Interviewer: The target is bacterial small ribosomal subunit protein uS17: MKAKKPESGDGTPAAEREANAAKVRQGIVVSNKGDKSITVRIDIARRHPTYEKIVRRSRTLHAHDERNEAGEGDVVRVVETRPLSKTKRWRLVDVVEKAR

The starting minibinder is: GEEEPPPGPIDIIIEHRRKFHRALRESAGESDEALRRLFRERAAAVRRDPRLDGENVRFAVRILGRILDRFLEERAQ

Here is the predicted structure of the unmutated complex.
């Protein structure tokens, strides 16, 4: 019964979600060519306006990586944050799996 | 919970990535050629996965190739 939870996570680890009342996503790093910046591809789920079915597609986003921890091919978690720049609206939470 | 949404393309790529990384680790004593064959087999599985479109297939194969390259580099040292 893990549908959508708009409030801060009913059940466990709610206390770990201070800035992350926003959406936390898992993705793969496409590029880390910028200093303290990474490009990450994540899944998004949207209702198709015509068919009313859930449609999942990948999407690229820009995230802040303060310590330059993430490399291309890493599995990471990112969280939506206030805009850091015109295009950078996410930040790195952690590296889940390194490509090596 | 059995009412999970279906996995998206990135989740599917992560699963292929995990399977490939496991296969490499289990075959660490094999030749470079054998490991490249494992890559080709996983890439073929990615190309046959009906849940992935062409863009995601190309991305997945790129990620698998990076994993192979790093694995080969580390064992050559």
């Amino acid at each position: 019964m893990k549908a959508k939870k708009p409030e801060s996570g009913d059940g466990t680890p709610a206390a770990e979600r201070e800035a992350n009342a926003a959406k936390v996503r898992q993705g793969i790093v496409v590029s880390n060519k910028g200093d303290k910046s990474i490009t990450v591809r994540i899944d998004i789920a949207r209702r198709h306006p015509t068919y009313e079915k859930i449609v999942r597609r990948s999407r690229t986003l820009h995230a802040h990586d303060e310590r330059n921890e993430a490399g291309e091919g890493d599995v990471v978690r990112v969280v939506e944050t206030r805009p850091l720049s015109k295009t950078k609206r996410w930040r790195l939470v952690d590296v889940v799996e390194k490509a090596r | 919970g059995e009412e999970e949404p279906p996995p998206g393309p990135i989740d599917i790529i992560i699963e292929h990535r995990r399977k490939f990384h496991r296969a490499l680790r289990e075959s660490a004593g094999e030749s470079d050629e054998a490991l490249r064959r494992l890559f080709r087999e996983r890439a073929a599985a990615v190309r046959r996965d009906p849940r992935l479109d062409g863009e995601n297939v190309r991305f997945a194969v790129r990620i698998l190739g990076r994993i192979l390259d790093r694995f080969l580099e580390e064992r050559a040292q």

Designer: Every structure and binding effect here comes from computational prediction rather than measurement.

Interviewer: What does R17E do to the binder?

Designer: It is predicted to be severely damaging. Arg17, on the binder's first helix, forms a salt bridge with target Glu97, rests against Val75 and hydrogen-bonds to the backbone of Gly73 and Lys98. With glutamate, the complex has no reliable predicted arrangement, possibly because the new negative charge repels Glu97.

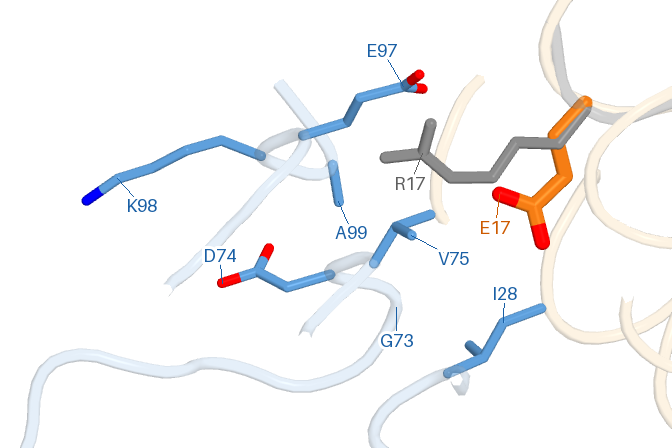
R17E is overlaid on the parent's pose, with the old side chain gray, the new one orange and target residues, including Gly73, Glu97 and Lys98, blue. Here and below, any dashes link polar atoms that lie close in one sampled model; some don't hold up in repeat predictions, and the text doesn't count them.

Interviewer: How about I10K+I14V, on the same helix?

Designer: That candidate is predicted to bind worse. Ile10 nestles among the target's Gly27, Ile28, Arg41, Ile42, Asp43 and Ser58, whereas lysine lies along Gln26, Gly27 and Ile28. Ile14 covers target Gln26, Ile28 and Val75, but the shorter valine only grazes this surface. Looser packing at either position could contribute.

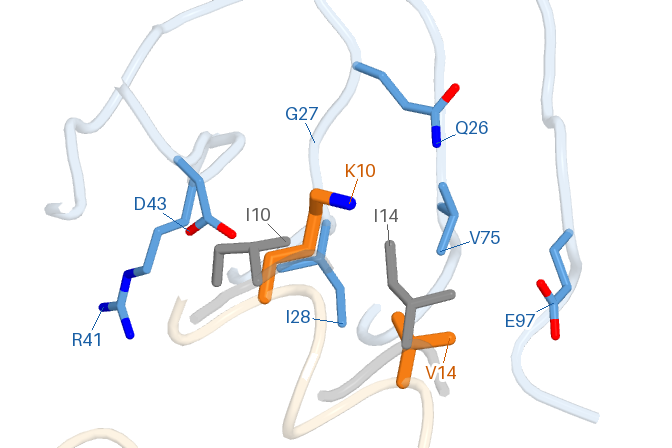
I10K+I14V is shown near target Gln26, Ile28, Arg41 and Val75.

Interviewer: And R17A?

Designer: The mutation is predicted to be tolerated, and the parent sequence stays. Alanine gives up the arginine's contacts, but the binder's His21 and Arg25 now reach target Glu97, the latter through a salt bridge. They may compensate, and the result suggests that glutamate's problem goes beyond the loss of arginine.

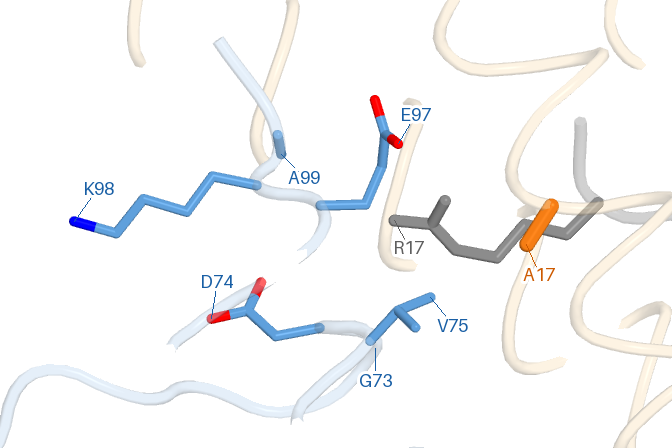
R17A is shown with target Gly73, Val75 and Glu97.

Interviewer: What happens with H21Y?

Designer: It scores level with the parent sequence. His21, farther along the first helix, only brushes target Arg100, and tyrosine brushes Ala99 and Arg100. The larger ring seems to find little to hold at this edge.

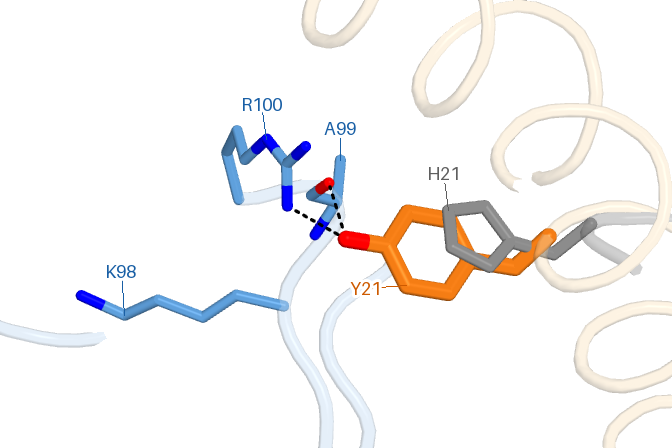
H21Y is shown beside target Lys98, Ala99 and Arg100.

Interviewer: What about I10K alone?

Designer: The predicted effect is strongly negative. Lysine keeps the backbone hydrogen bond to target Asp43 but loses isoleucine's packing with Arg41, Ile42 and Ser58. The binder's Asp11 also loses its backbone bond to Asp43. A flexible, charged chain probably fills this site poorly. The contacts don't explain why adding I14V softens the penalty.

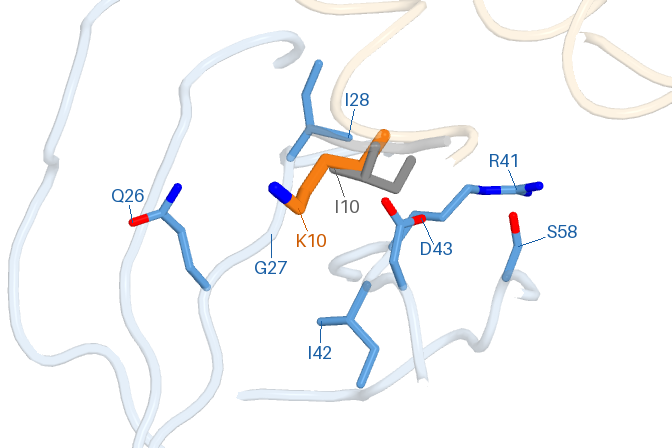
I10K is shown among target Ile28, Arg41, Ile42 and Asp43.

Interviewer: How does I10L+R17Q fare?

Designer: It scores below the parent sequence. Leucine still meets target Arg41, Ile42 and Asp43, but no longer Gly27, Ile28 or Ser58. Glutamine retains the bond to the backbone of target Gly73 and drops the Glu97 salt bridge. Isoleucine's shape may matter as well as its hydrophobicity, though neither mutation is isolated here.

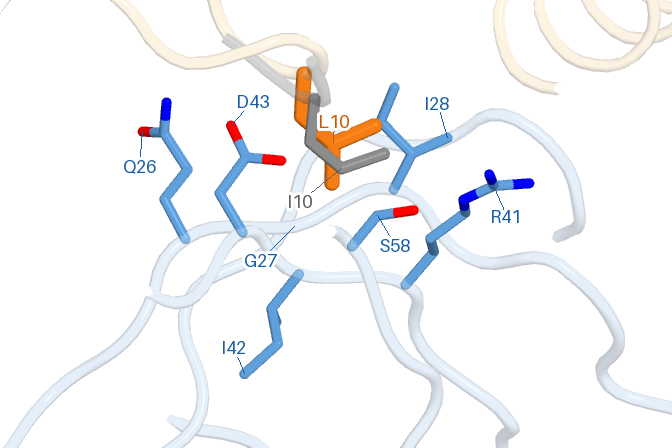
I10L is shown with target Gly27, Ile28, Arg41 and Ser58.

Interviewer: And R17A+E74D?

Designer: Predicted binding is essentially unchanged. Ala17 scarcely reaches target Val75, and the binder's His21 and Arg25 again engage Glu97. On the third helix, Glu74 forms a salt bridge with target Arg100, while the shorter aspartate merely leans against it. That bridge appears dispensable in this setting.

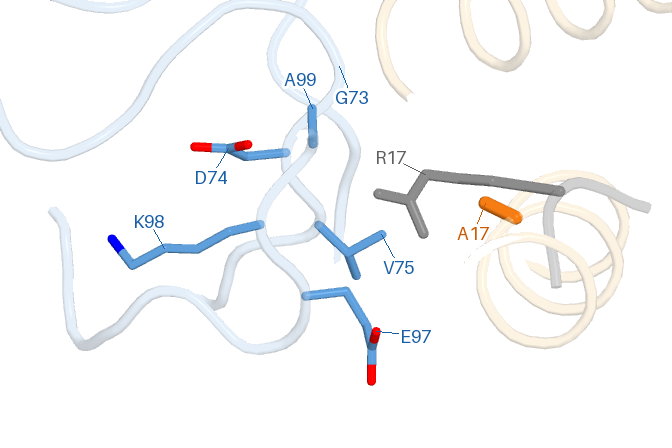
R17A is shown near target Val75, Glu97 and Lys98.

Interviewer: What comes of R17L+I67E?

Designer: The pair is predicted to be damaging. Leu17 loses the arginine's polar bonds and makes only glancing contact with target Ile28. Glu67, on the third helix, still touches target Ala99 as isoleucine does, but places a charge against a methyl group. That may be unfavorable, although the leucine could also be responsible.

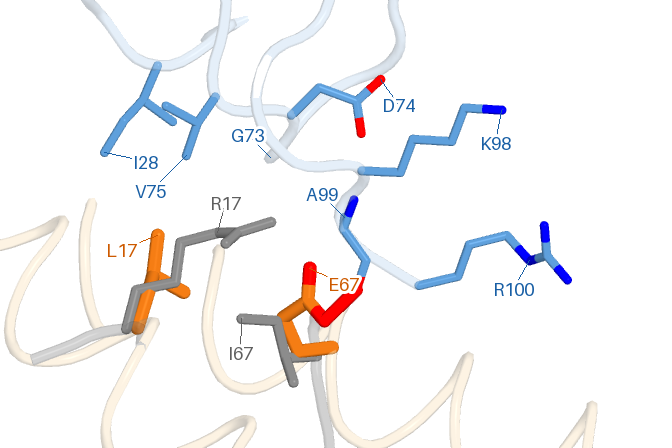
R17L+I67E is shown with target Ile28, Val75 and Ala99.

Interviewer: What about R66I, also on the third helix?

Designer: This candidate is predicted to bind better and becomes the parent sequence. Arg66 lies against target Glu72 and forms a salt bridge with it, and isoleucine keeps only the packing. The binder's Arg62, which also pairs with Glu72, gains a hydrogen bond to the backbone of target Val30. Perhaps the second arginine is redundant, and a compact neighbor lets Arg62 settle more favorably.

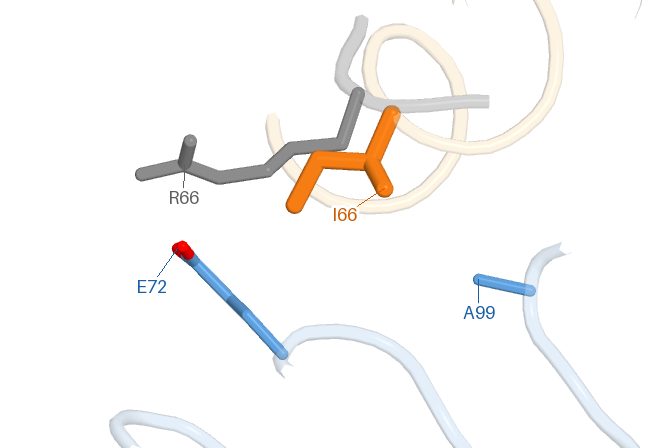
R66I is shown beside target Glu72 and Ala99.

Interviewer: What does E4P+P5L do in the binder's opening loop?

Designer: The predicted effect is neutral, so neither mutation is kept. Position 4 has no lasting target contact as glutamate or proline, and leucine at position 5 touches target Ile54 just as proline does. The exchange seems to add nothing useful.

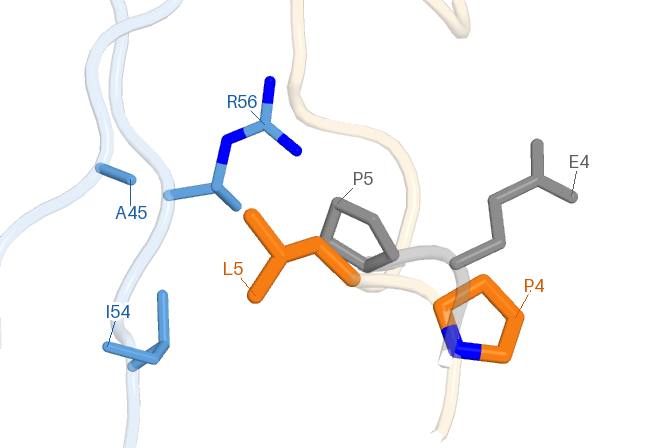
E4P+P5L is shown near target Ala45, Ile54 and Arg56.

Interviewer: And I10N+R17G?

Designer: It scores far below the parent sequence. Asparagine adds hydrogen bonds to target Arg41 and Asp43 but loses isoleucine's packing with Gly27, Ile42 and Ser58. Gly17 loses all steady target contact, and the binder's Glu55 no longer pairs with Arg41. The new polar bonds may be a poor trade for nonpolar packing, and glycine may loosen the helix, but the two effects can't be separated.

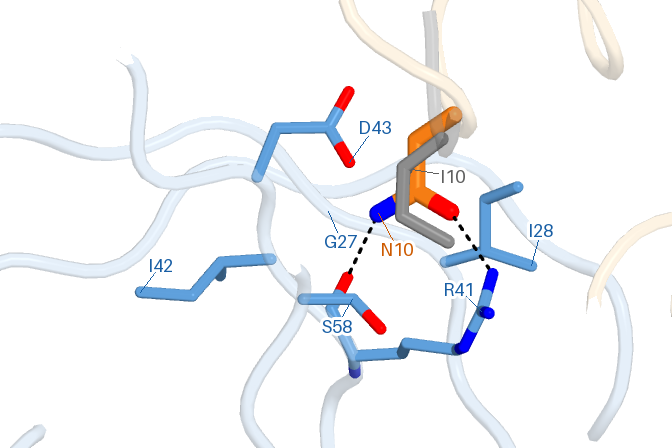
I10N is shown among target Ile28, Arg41, Asp43 and Ser58.

Interviewer: How does E2R+R62K compare?

Designer: It scores about the same and is not carried forward. Position 2, in the opening loop, stays clear of the target with either residue. Lys62 only skims target Val30, losing both arginine's backbone bond there and its salt bridge with Glu72. That costs nothing evident, which weakens the idea that Arg62 explains the gain from R66I.

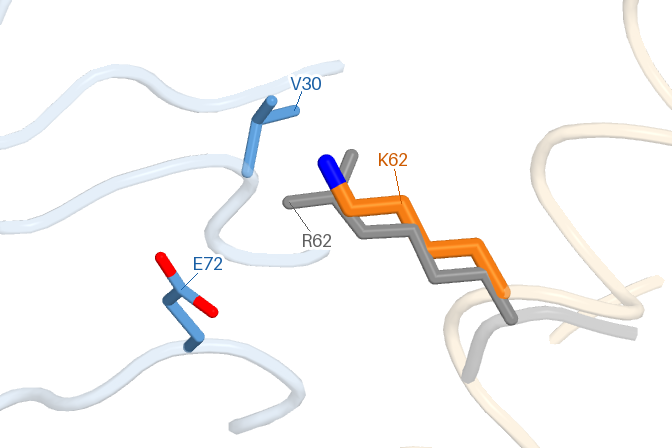
R62K is shown with target Val30 and Glu72.

Interviewer: What about N56D?

Designer: It is predicted to be tolerated, without enough benefit to replace the parent sequence. Asn56, on the third helix, now sits just within reach of target Arg41 and Ser58. Aspartate forms a salt bridge with the former and a hydrogen bond with the latter. The charges complement each other, but the cost of shedding water may offset that.

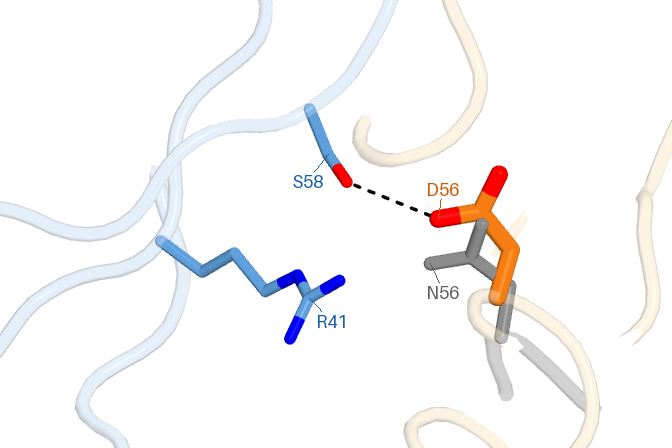
N56D is shown next to target Arg41 and Ser58.

Interviewer: And I67R?

Designer: The predicted effect is negative. Ile67 rests against target Ala99, while arginine finds no stable contact. The binder's Arg17 also loses its bond to the backbone of target Lys98. Together with the candidate containing I67E, this suggests that a nonpolar side chain suits the spot better than either charge.

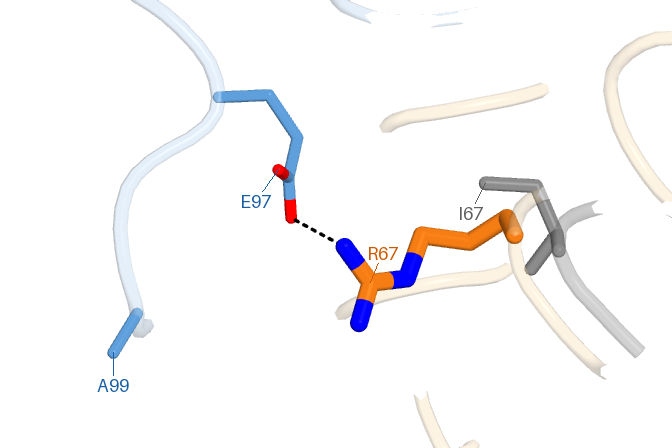
I67R is shown near target Glu97 and Ala99.

Interviewer: What happens with H16Y+N56D?

Designer: The combination scores above the parent sequence and takes its place. Asp56 again bonds with target Arg41 and Ser58, while position 16, on the first helix, has no steady target contact as histidine or tyrosine. Since N56D alone is neutral, Tyr16 appears to contribute, either by itself or together with Asp56. The contacts don't show how.

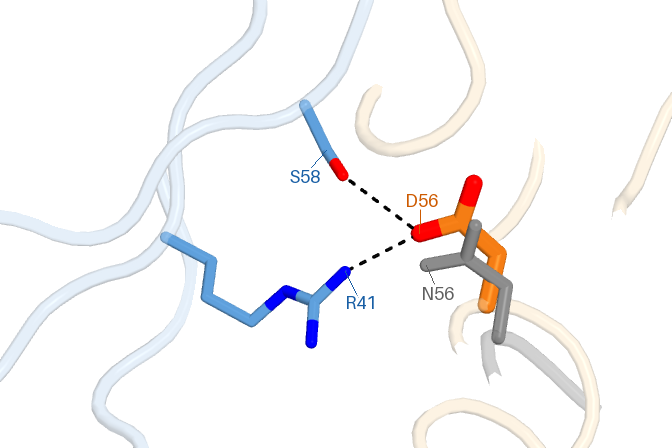
N56D is shown with target Arg41 and Ser58.

Interviewer: How about D69E?

Designer: Predicted binding hardly moves, so the parent sequence stands. Neither acid at this third-helix position holds on to the target. The binder's neighboring Arg70 gains a hydrogen bond to the backbone of target Glu72, with no apparent benefit.

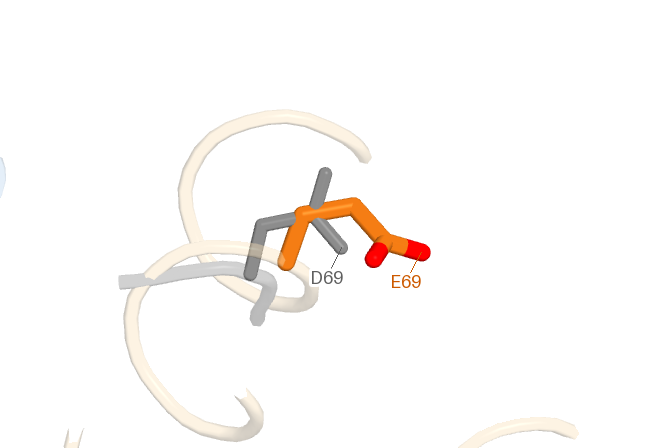
D69E is shown with no target residue close enough to be drawn.

Interviewer: Which design comes out best overall?

Designer: The one carrying H16Y+N56D+R66I, which is predicted to bind far better than the start and has a confidently modelled interface: GEEEPPPGPIDIIIEYRRKFHRALRESAGESDEALRRLFRERAAAVRRDPRLDGEDVRFAVRILGIILDRFLEERAQ

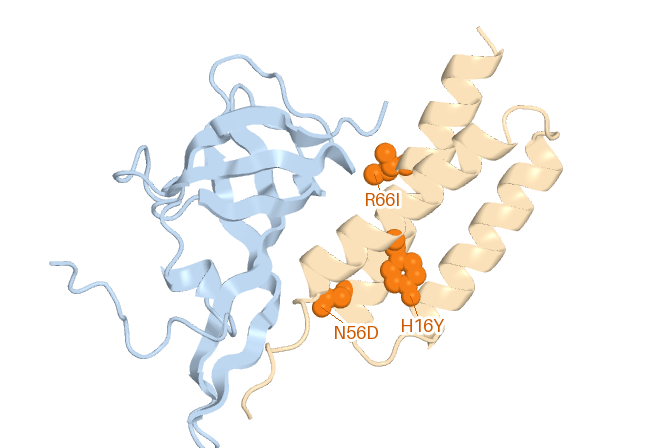
The final complex shows the target in pale blue and the binder in pale orange, with side chains that differ from the start as orange spheres.

Interviewer: What does this target want from a binder?

Designer: The predictions favor a nonpolar face laid across the target's strands. The binder's Ile10, Ile13, Ile14, Phe59 and Ile63 gather around target Ile28, while the backbone at positions 10 and 11 bonds to target Asp43. Isoleucine looks best at position 10, as every candidate replacing it scores lower, although only lysine is examined alone.

Around that core, the predictions favor isoleucine at binder positions 66 and 67, against target Glu72 and Ala99. The binder's Glu55 and Asp56 complement target Arg41, with Asp56 showing a gain only alongside Tyr16. Binder Arg17 and Arg18 pair with target Glu97, though alanine is tolerated at position 17.

The changes to avoid, on these predictions, are an acid at binder position 17, lysine and probably other polar residues at 10, and arginine and possibly glutamate at 67. An extra salt bridge or hydrogen bond does not by itself promise better predicted binding.